Target, a DUF1413 domain-containing protein from a Hyphomicrobiales bacterium: MDQNETEKLRKAIAQRPEGQFHLSDLYGEEWDQICIGDKVKLGNAFQKAVASNEFENVEDTGEKHDGGRVYVKGGQD

Starting antibody Fv: VH: QVQLQQPGAELVKPGASVKLSCKASGYSIRLYFMNWVKQRPGQGLEWIGNINTDSGSTHYNEKFKNKATLTVDTSSSTAYMQLSSLTSDDSAVYYCANQLARRMYWGQGTLVTVSA VL: DIVMTQAAPSVPVTPGESVSISCRSSKSLVDSNGNIELYWFLQRPGQSPQLLIYRASNRASGVPDRFSGSGSGTAFTLRISRVEAEDVGVYYCLQGEDEEKTFGAGTKLELK

Computed backbone of the complex, before any changes:
């Protein structure tokens, strides 16, 4: 995932409240304009970036519920 | 401190139902999935199911899908498991455990005894 | 569902020795990103289970470095170096790859 995409996602995450989310929530309505092959690539890249701690206060739950992999934006310390 | 509080014991009659509670403190219950695990005396661990405590969505082990029902009341920070049509095979310790990738907290377990 | 097999029901050990505990799955636990959804737990006598290793090789918070996990695909190992008396208990593997999670039957670590 390139630097511009990573920064876009950081901004989207920063605007979210504490709680669970899917990658699609970070894209909003634009998600439906992305082809399935690119959605898969984005999903894999985001999972790797979360595992590499590139997104503060984001955890990968390892669960797939409600149509996708579930992540958590944690609360402030 | 994160804590999951479960009642220590429940004594119930065959054929009845019981609703086991798991009260979360020290974190917002909506953040993490809640898992339920069964352990019969002297036996191993069995995963029953989990619940997304934000959406209410559930997944069950096929063995338990007609036995257990998982719910959550976020206003009281409490997850529940109802066990129906109790038999002696349901006599066990039942644990709740939340899921955090590198941390996982377990309740102390509730001993359910099914006796006439 | 995915069957988890811990072939050894118990393993005797002398304090200070190292021991390995094996777990096998009926299906690969590796996802498309190379993440491995395999977990190790210890249940000491009279206690709740506790997480030792998550995602095959990562130690959970507070777990001593004498515990390590390895393996990929369908074969996994928990290694305990310099076993101490407090390490006595039953060790379980768990797969988290499927919606329906499954535990192995457990391996009891016993002091000789």
């Amino acid at each position: 995932m390139d630097q511009n995409e990573t920064e876009k996602l950081r901004k989207a995450i920063a605007q979210r409240p504490e709680g669970q989310f899917h990658l699609s929530d970070l894209y909003g309505e634009e998600w439906d304009q992305i082809c399935i092959g690119d959605k898969v690539k984005l999903g894999n890249a985001f999972q790797k970036a979360v595992a590499s701690n590139e997104f503060e206060n984001v955890e990968d739950t390892g669960e797939k519920h409600d149509g996708g992999r579930v992540y958590v934006k944690g609360g402030q310390d | 401190q994160v804590q999951l509080q479960q009642p220590g014991a429940e004594l119930v009659k065959p054929g009845a139902s019981v609703k086991l509670s798991c009260k979360a403190s020290g974190y917002s219950i909506r953040l993490y999935f809640m898992n339920w695990v069964k352990q019969r005396p002297g036996q191993g661990l069995e995963w029953i199911g989990n619940i997304n405590t934000d959406s209410g969505s559930t997944h069950y082990n096929e063995k338990f899908k007609n036995k257990a029902t998982l719910t959550v009341d976020t206003s009281s920070s409490t997850a529940y498991m109802q066990l129906s049509s109790l038999t002696s095979d349901d006599s066990a310790v039942y644990y709740c455990a939340n899921q955090l990738a590198r941390r996982m907290y377990w309740g102390q377990g509730t001993l359910v005894t099914v006796s006439a | 569902d995915i069957v988890m097999t811990q072939a050894a029901p118990s393993v005797p050990v002398t304090p200070g020795e190292s021991v390995s505990i094996s777990c096998r799955s009926s299906k690969s636990l590796v996802d498309s990103n190379g993440n491995i959804e395999l977990y190790w737990f210890l249940q000491r006598p009279g206690q709740s289970p506790q997480l030792l290793i998550y995602r095959a090789s990562n130690r959970a918070s507070g777990v001593p470095d004498r515990f390590s996990g390895s393996g990929s695909g369908t074969a996994f190992t928990l290694r305990i170096s310099r076993v101490e008396a407090e390490d006595v208990g039953v060790y379980y593997c768990l797969q988290g790859e499927d919606e329906e999670k499954t535990f192995g039957a457990g391996t009891k670590l016993e002091l000789k």

The site combined target strands (E59, D60, E63 to H65, R69, V70, V72), neighbouring loops (Q20, T61, D66, Q76, D77) and a helix bearing N44 and Q47. VH lay mainly over Q20, E63, H65 and D66, while VL reached the helix and R69. Antibody residues carry a VH or VL prefix and are numbered sequentially along each chain; unprefixed residues belong to the target.

All structures and binding effects described here were computed, not measured. Each candidate was built on and compared with the reference, the best design up to that point.

The first candidate was VH N52T/A101M. VH N52 had hydrogen-bonded to target Q20 and D66, whereas VH A101 only grazed D60. The pair was predicted to be strongly deleterious, and the complex could not be modelled reliably. Threonine may have been too short to bridge the two loops, though the methionine could also have contributed.

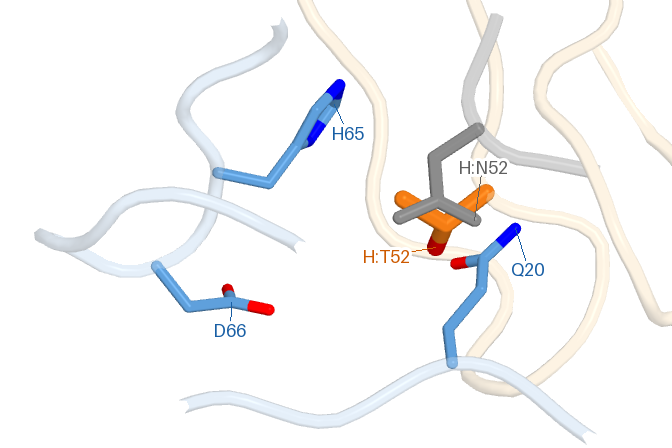
VH N52T near target Q20, H65 and D66; close-ups show old side chains in gray, new ones in orange and target residues in blue. In every panel, a dashed line is a polar contact in that particular model; the text goes by what most predictions agree on, which may be fewer bonds.

In VH L31Q/T58S, the leucine had rested against target E18 and V72, and the threonine had brushed H65. Binding was predicted to be impaired. No dependable pose emerged, so a cost from losing leucine's nonpolar contact remained conjecture.

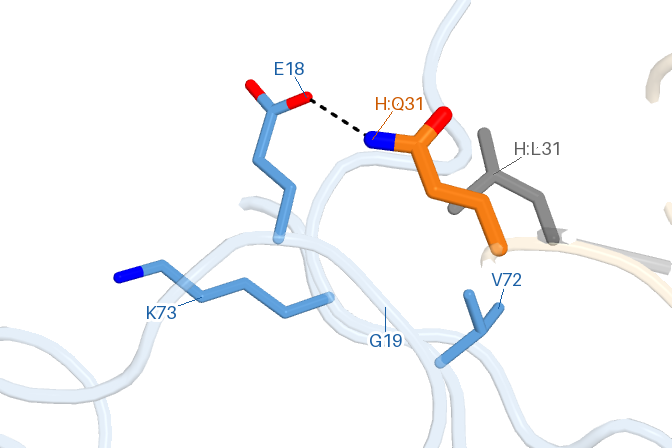
VH L31Q with target E18, G19, V72 and K73.

VH A101I with VL V30L replaced the alanine beside target D60 and a valine with no lasting target contact. This was predicted to improve binding, and the candidate became the reference. VH I101 settled against T61, while VL L30 stayed out of contact and VH L31 left V72. The larger side chain probably covered surface that alanine could not reach.

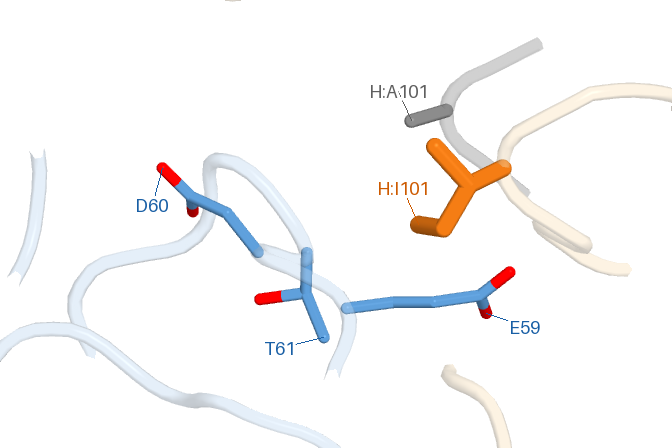
VH A101I with target E59, D60 and T61.

Next came VH R30T/F33P with VL N33D. VH R30 had bonded through its backbone to target Q20, VH F33 had covered E63, H65 and V70, and VL N33 had hydrogen-bonded to N44 and Q47. The predicted effect was strongly deleterious. VH T30 kept the backbone bond, but the proline lost H65 and V70. VL D33 gained a salt bridge to R69 and lost Q47, a gain that apparently could not offset the losses.

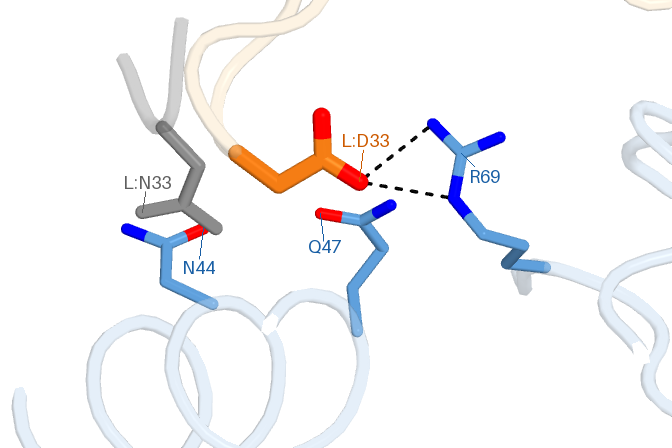
VL N33D with target N44, Q47 and R69, the old binder superimposed on the new pose.

VH F33A with VL N35K/E37L changed that same ring, an asparagine lying loosely near target Q47, D60 and R69, and a glutamate salt-bridged to R69. Together they were predicted to impair binding severely, and the pose was uncertain. Removing an acid and adding a lysine beside R69 plausibly hurt, as might stripping the ring away.

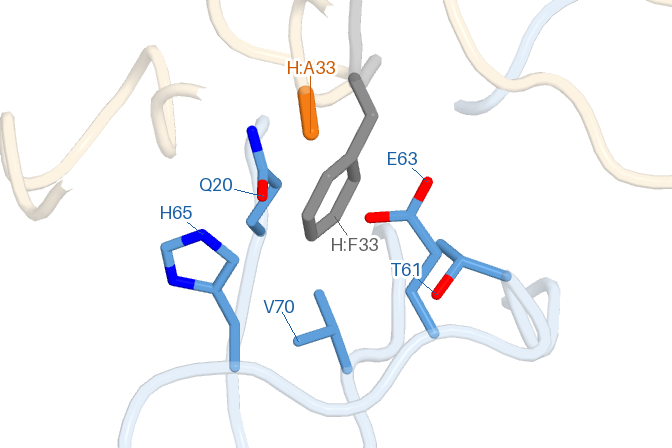
VH F33A with target Q20, T61, E63, H65 and V70.

In VH F33I/Q99S with VL I36T, the ring was again replaced, along with a glutamine bonded to the target T61 backbone and an isoleucine outside the interface. The combination was predicted to be deleterious. VH I33 preserved the ring's contacts, but VH S99 lost the T61 bond, and the bonds from VH N50 to E63 and VH S55 to D66 disappeared. New bonds formed elsewhere, leaving the cause unclear.

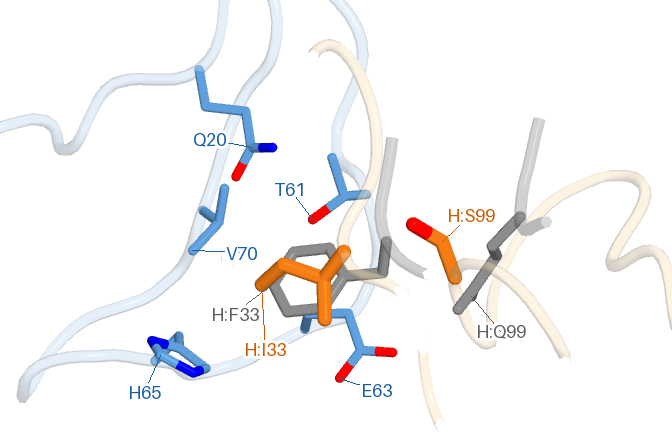
VH F33I/Q99S with target Q20, T61, E63, H65 and V70.

VH L100N with VL N35Q exchanged a leucine lacking steady contacts and the asparagine near target Q47, D60 and R69. Predicted to be beneficial, both were carried forward. VL Q35 hydrogen-bonded to D60, VH N100 approached E59, and VH Q99 switched its bond from T61 to E63. Glutamine's extra reach may have helped, as may placing a polar residue beside an acid.

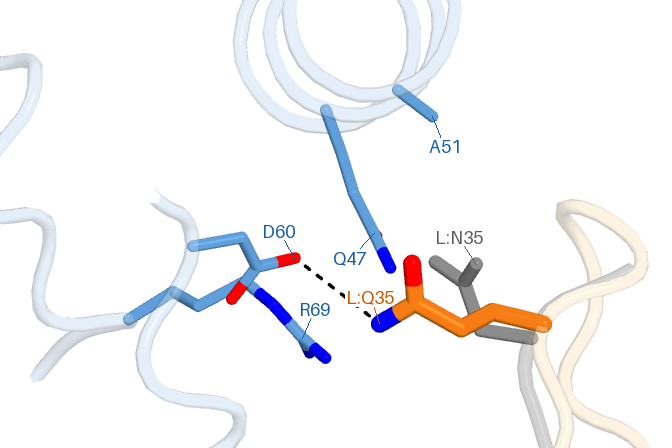
VL N35Q with target Q47, A51, D60 and R69.

VL Q35N/E97V reversed the substitution that had reached target D60 and replaced a glutamate with no stable partner. The prediction was for greatly impaired binding. VL N35 no longer bonded to D60, and VL V97 found no contact. VH I101 also left T61 and VL D31 lost Q47, suggesting a wider shift of the interface.

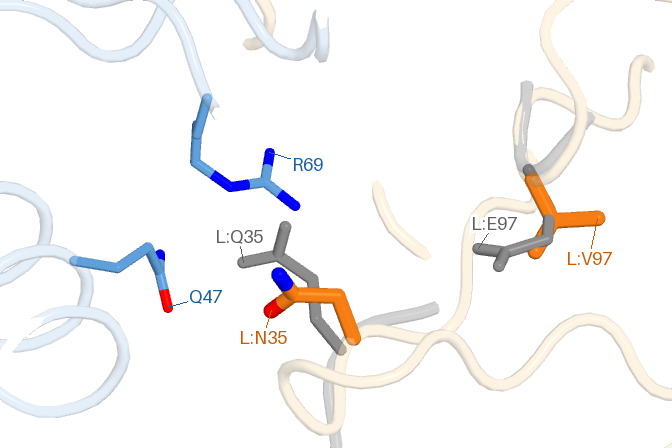
VL Q35N/E97V with target Q47 and R69, the old binder superimposed on the new pose.

VH F33I/R102K with VL Q35N altered the ring over target E63, H65 and V70, an arginine skimming E59 and D77, and the glutamine bonded to D60. This set was predicted to be deleterious. VH I33 kept all three partners and VH K102 had none. The D60 bond, the VH I101 contact with T61 and the VL D31 bond to Q47 vanished again, perhaps because VL Q35 had supported them in this background.

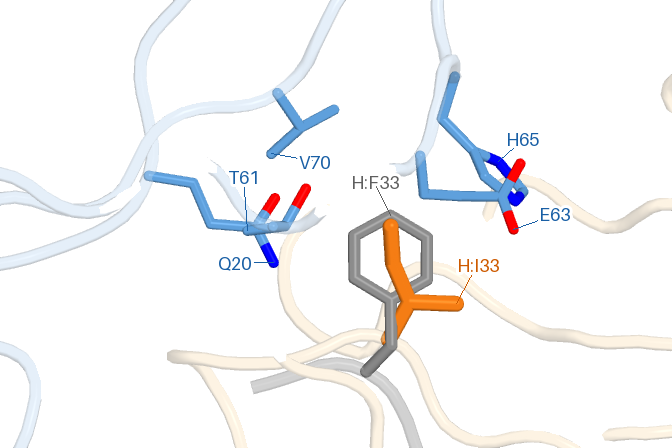
VH F33I with target Q20, T61, E63, H65 and V70.

VH F33I/Q99G with VL E97V replaced the same ring, the glutamine now bonded to target E63, and the unpartnered glutamate. The three were predicted to improve binding and formed the new reference. VH I33 retained E63 and H65, VL V97 made a backbone hydrogen bond to K64, and VH Y32 engaged E59 and T61. Glycine gave up the E63 bond but may have let the loops settle closer. The other two substitutions had already appeared in deleterious candidates, so context evidently mattered.

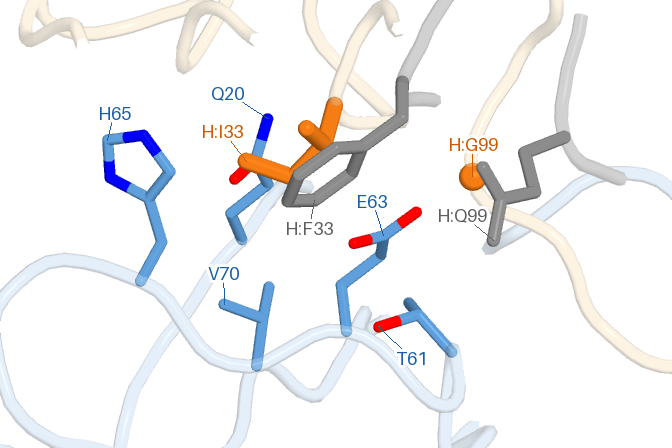
VH F33I/Q99G with target Q20, T61, E63, H65 and V70.

In VH R30V with VL Y39F, the arginine had bonded to the target E18 backbone and, through its own backbone, to Q20; the tyrosine had grazed G62. The change was predicted to be neutral, and the reference stood. VH V30 kept only the Q20 bond, and VL F39 made no steady contact. Neither original side chain seemed essential.

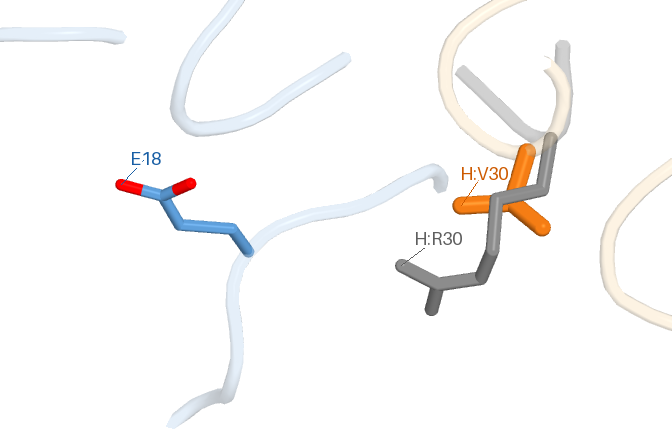
VH R30V with target E18.

VH Y32H/N50D followed. The tyrosine had hydrogen-bonded to target E59 and the Q76 backbone while lying against T61 and V72; the asparagine had bonded to H65. A large impairment of binding was predicted. VH H32 traded all those contacts for a backbone bond to Q20. VH D50 kept H65 but brought negative charge close to E63. Both lost contacts and repulsion were plausible causes.

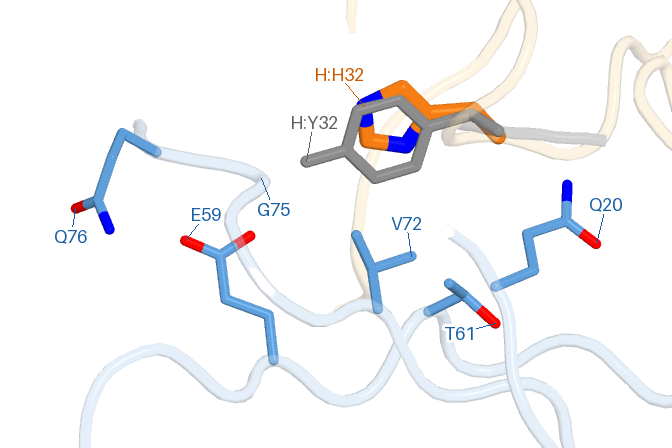
VH Y32H with target Q20, E59, T61, V72, G75 and Q76.

VH S55H/I101D changed a serine at the edge of target D66 and the isoleucine that touched T61 and G62 and shared a backbone bond with T61. The predicted result was neutral, so neither was kept. VH H55 bonded to D66, while VH D101 made backbone bonds to D60 and T61 but put its charge near D60. Gains and repulsion may have cancelled.

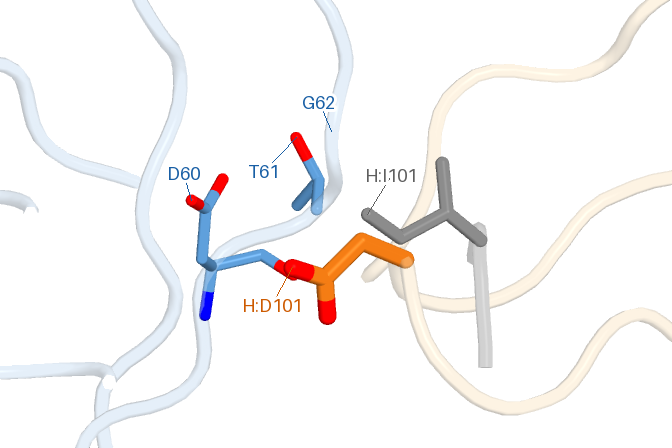
VH I101D with target D60, T61 and G62.

VH L31V/Y32F with VL G96A replaced the leucine against target V72, the tyrosine bonded to E59 and Q76, and a glycine near K64. This candidate was predicted to be strongly deleterious. VH V31 kept V72 and added a backbone bond to Q20, and VL A96 remained peripheral. VH F32 still met T61 and V72 but lost both hydrogen bonds, pointing to the missing hydroxyl as the likeliest cause.

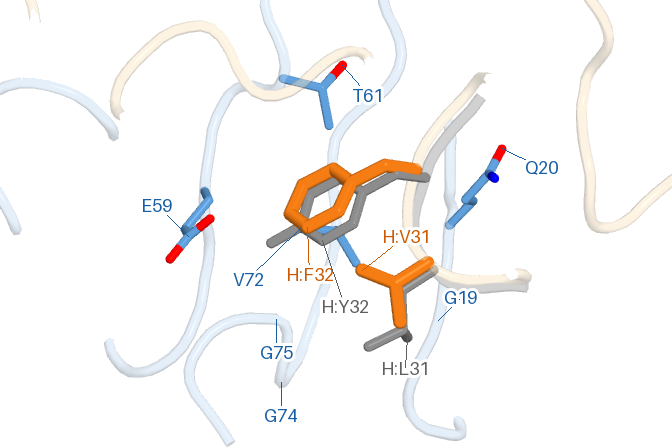
VH L31V/Y32F with target G19, Q20, E59, T61, V72, G74 and G75.

In VH I33Y/S57T/H59Y, the isoleucine had lain against target E63 and H65, the serine had bonded to H65 and D66, and the histidine had brushed H65. Binding was predicted to be sharply impaired. VH Y33 added contact with V70 and VH Y59 stayed marginal, but VH T57 lost both bonds and VH N50 lost H65. Added bulk may have disturbed this polar network.

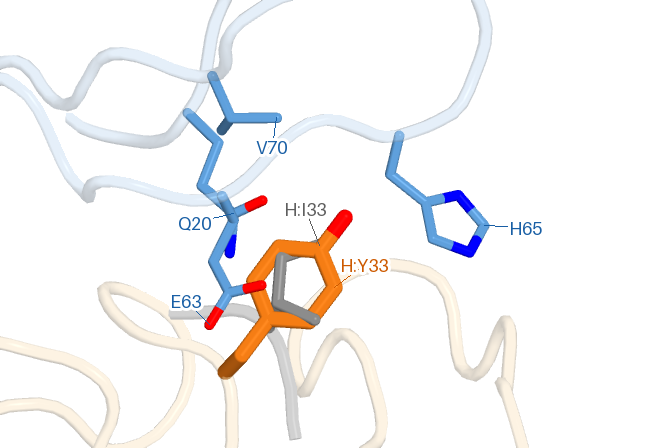
VH I33Y with target Q20, E63, H65 and V70.

VH T53P/R102K with VL Q35N changed a threonine grazing target Q20, an arginine now without steady contact, and a glutamine now bonded to Q47. The set was predicted to be beneficial and became the reference. VL N35 kept the Q47 bond, suggesting that glutamine's length was no longer needed. VH K102 lay loosely near N53 and D77, VH V2 met Q76, and VH L31 gained a backbone bond to Q20. VH P53 made no steady contact; it may have stiffened its loop, but its effect was not isolated.

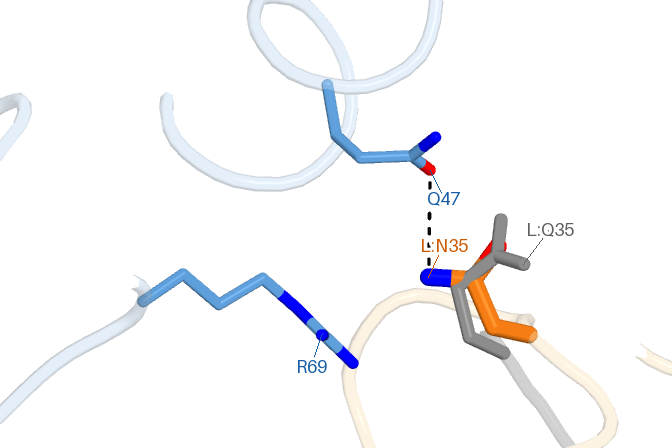
VL Q35N with target Q47 and R69.

VH N52S/S57Q replaced the asparagine bridging target Q20 and D66 and the serine bonded to H65. These were predicted to impair binding substantially. VH S52 kept Q20 and its contact with H65 but lost D66, while VH Q57 kept H65 and reached the D66 backbone. As with threonine earlier, a shorter residue at VH 52 seemed unable to replace the bridge.

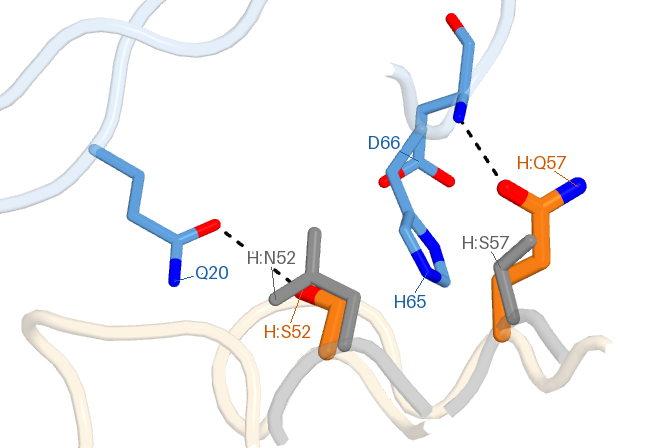
VH N52S/S57Q with target Q20, H65 and D66.

VH I33F/D54I with VL E99G altered the isoleucine against target E63 and H65, an aspartate against Q20, and a glutamate skimming K64. The predicted outcome was strongly deleterious. No trustworthy pose was obtained, so contacts could not explain it.

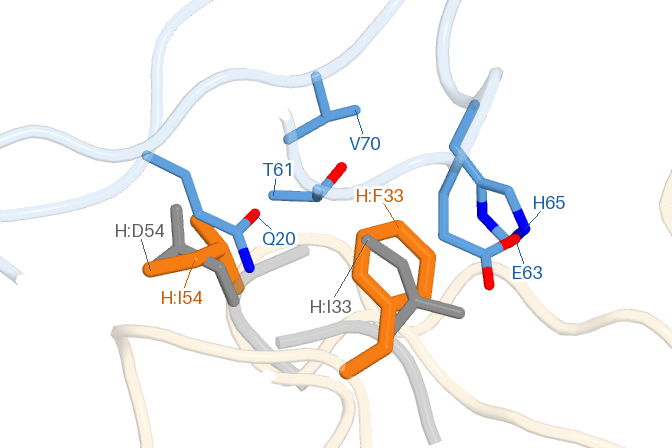
VH I33F/D54I with target Q20, T61, E63, H65 and V70.

The best design overall carried VH F33I/T53P/Q99G/L100N/A101I/R102K and VL V30L/E97V, with VL 35 back at asparagine. It was predicted to bind far better than the start, through a confidently modelled interface.

Final design: VH: QVQLQQPGAELVKPGASVKLSCKASGYSIRLYIMNWVKQRPGQGLEWIGNINPDSGSTHYNEKFKNKATLTVDTSSSTAYMQLSSLTSDDSAVYYCANGNIKRMYWGQGTLVTVSA VL: DIVMTQAAPSVPVTPGESVSISCRSSKSLLDSNGNIELYWFLQRPGQSPQLLIYRASNRASGVPDRFSGSGSGTAFTLRISRVEAEDVGVYYCLQGVDEEKTFGAGTKLELK

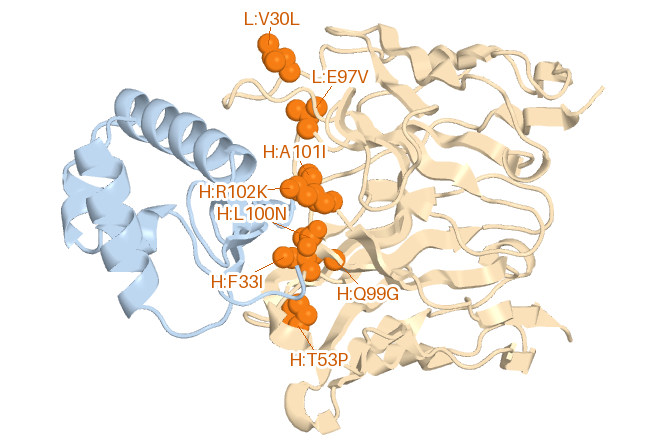
The whole final complex, with the target pale blue, the binder pale orange and side chains differing from the start as orange spheres.

The predictions favored a largely polar surface against this target, although substitutions were always tested in groups. Tyrosine at VH 32 supplied a ring for target V72 and hydrogen bonds to E59 and Q76. Asparagines at VH 35, 50 and 52, with serines at VH 55 and 57, served Q20, E63, H65 and D66. Isoleucine suited VH 33 over E63 and H65 when accompanied by glycine at VH 99. VH N100 bonded to E59 and D77, while VH I101 combined packing with backbone bonds along D60 to G62, and an amide at VL 35 met Q47.

Complementary charges completed the modelled interface: VL D31 and VL E37 faced target R69, VL R55 faced D60, VL K101 faced E63, and VH R103 faced D77. The side chain at VH 30 appeared tolerant of change. The predictions argued against removing the VH Y32 hydroxyl, shortening VH N52, enlarging VH S57, placing proline or alanine at VH 33, adding an acid beside E63, or losing the acid at VL 37.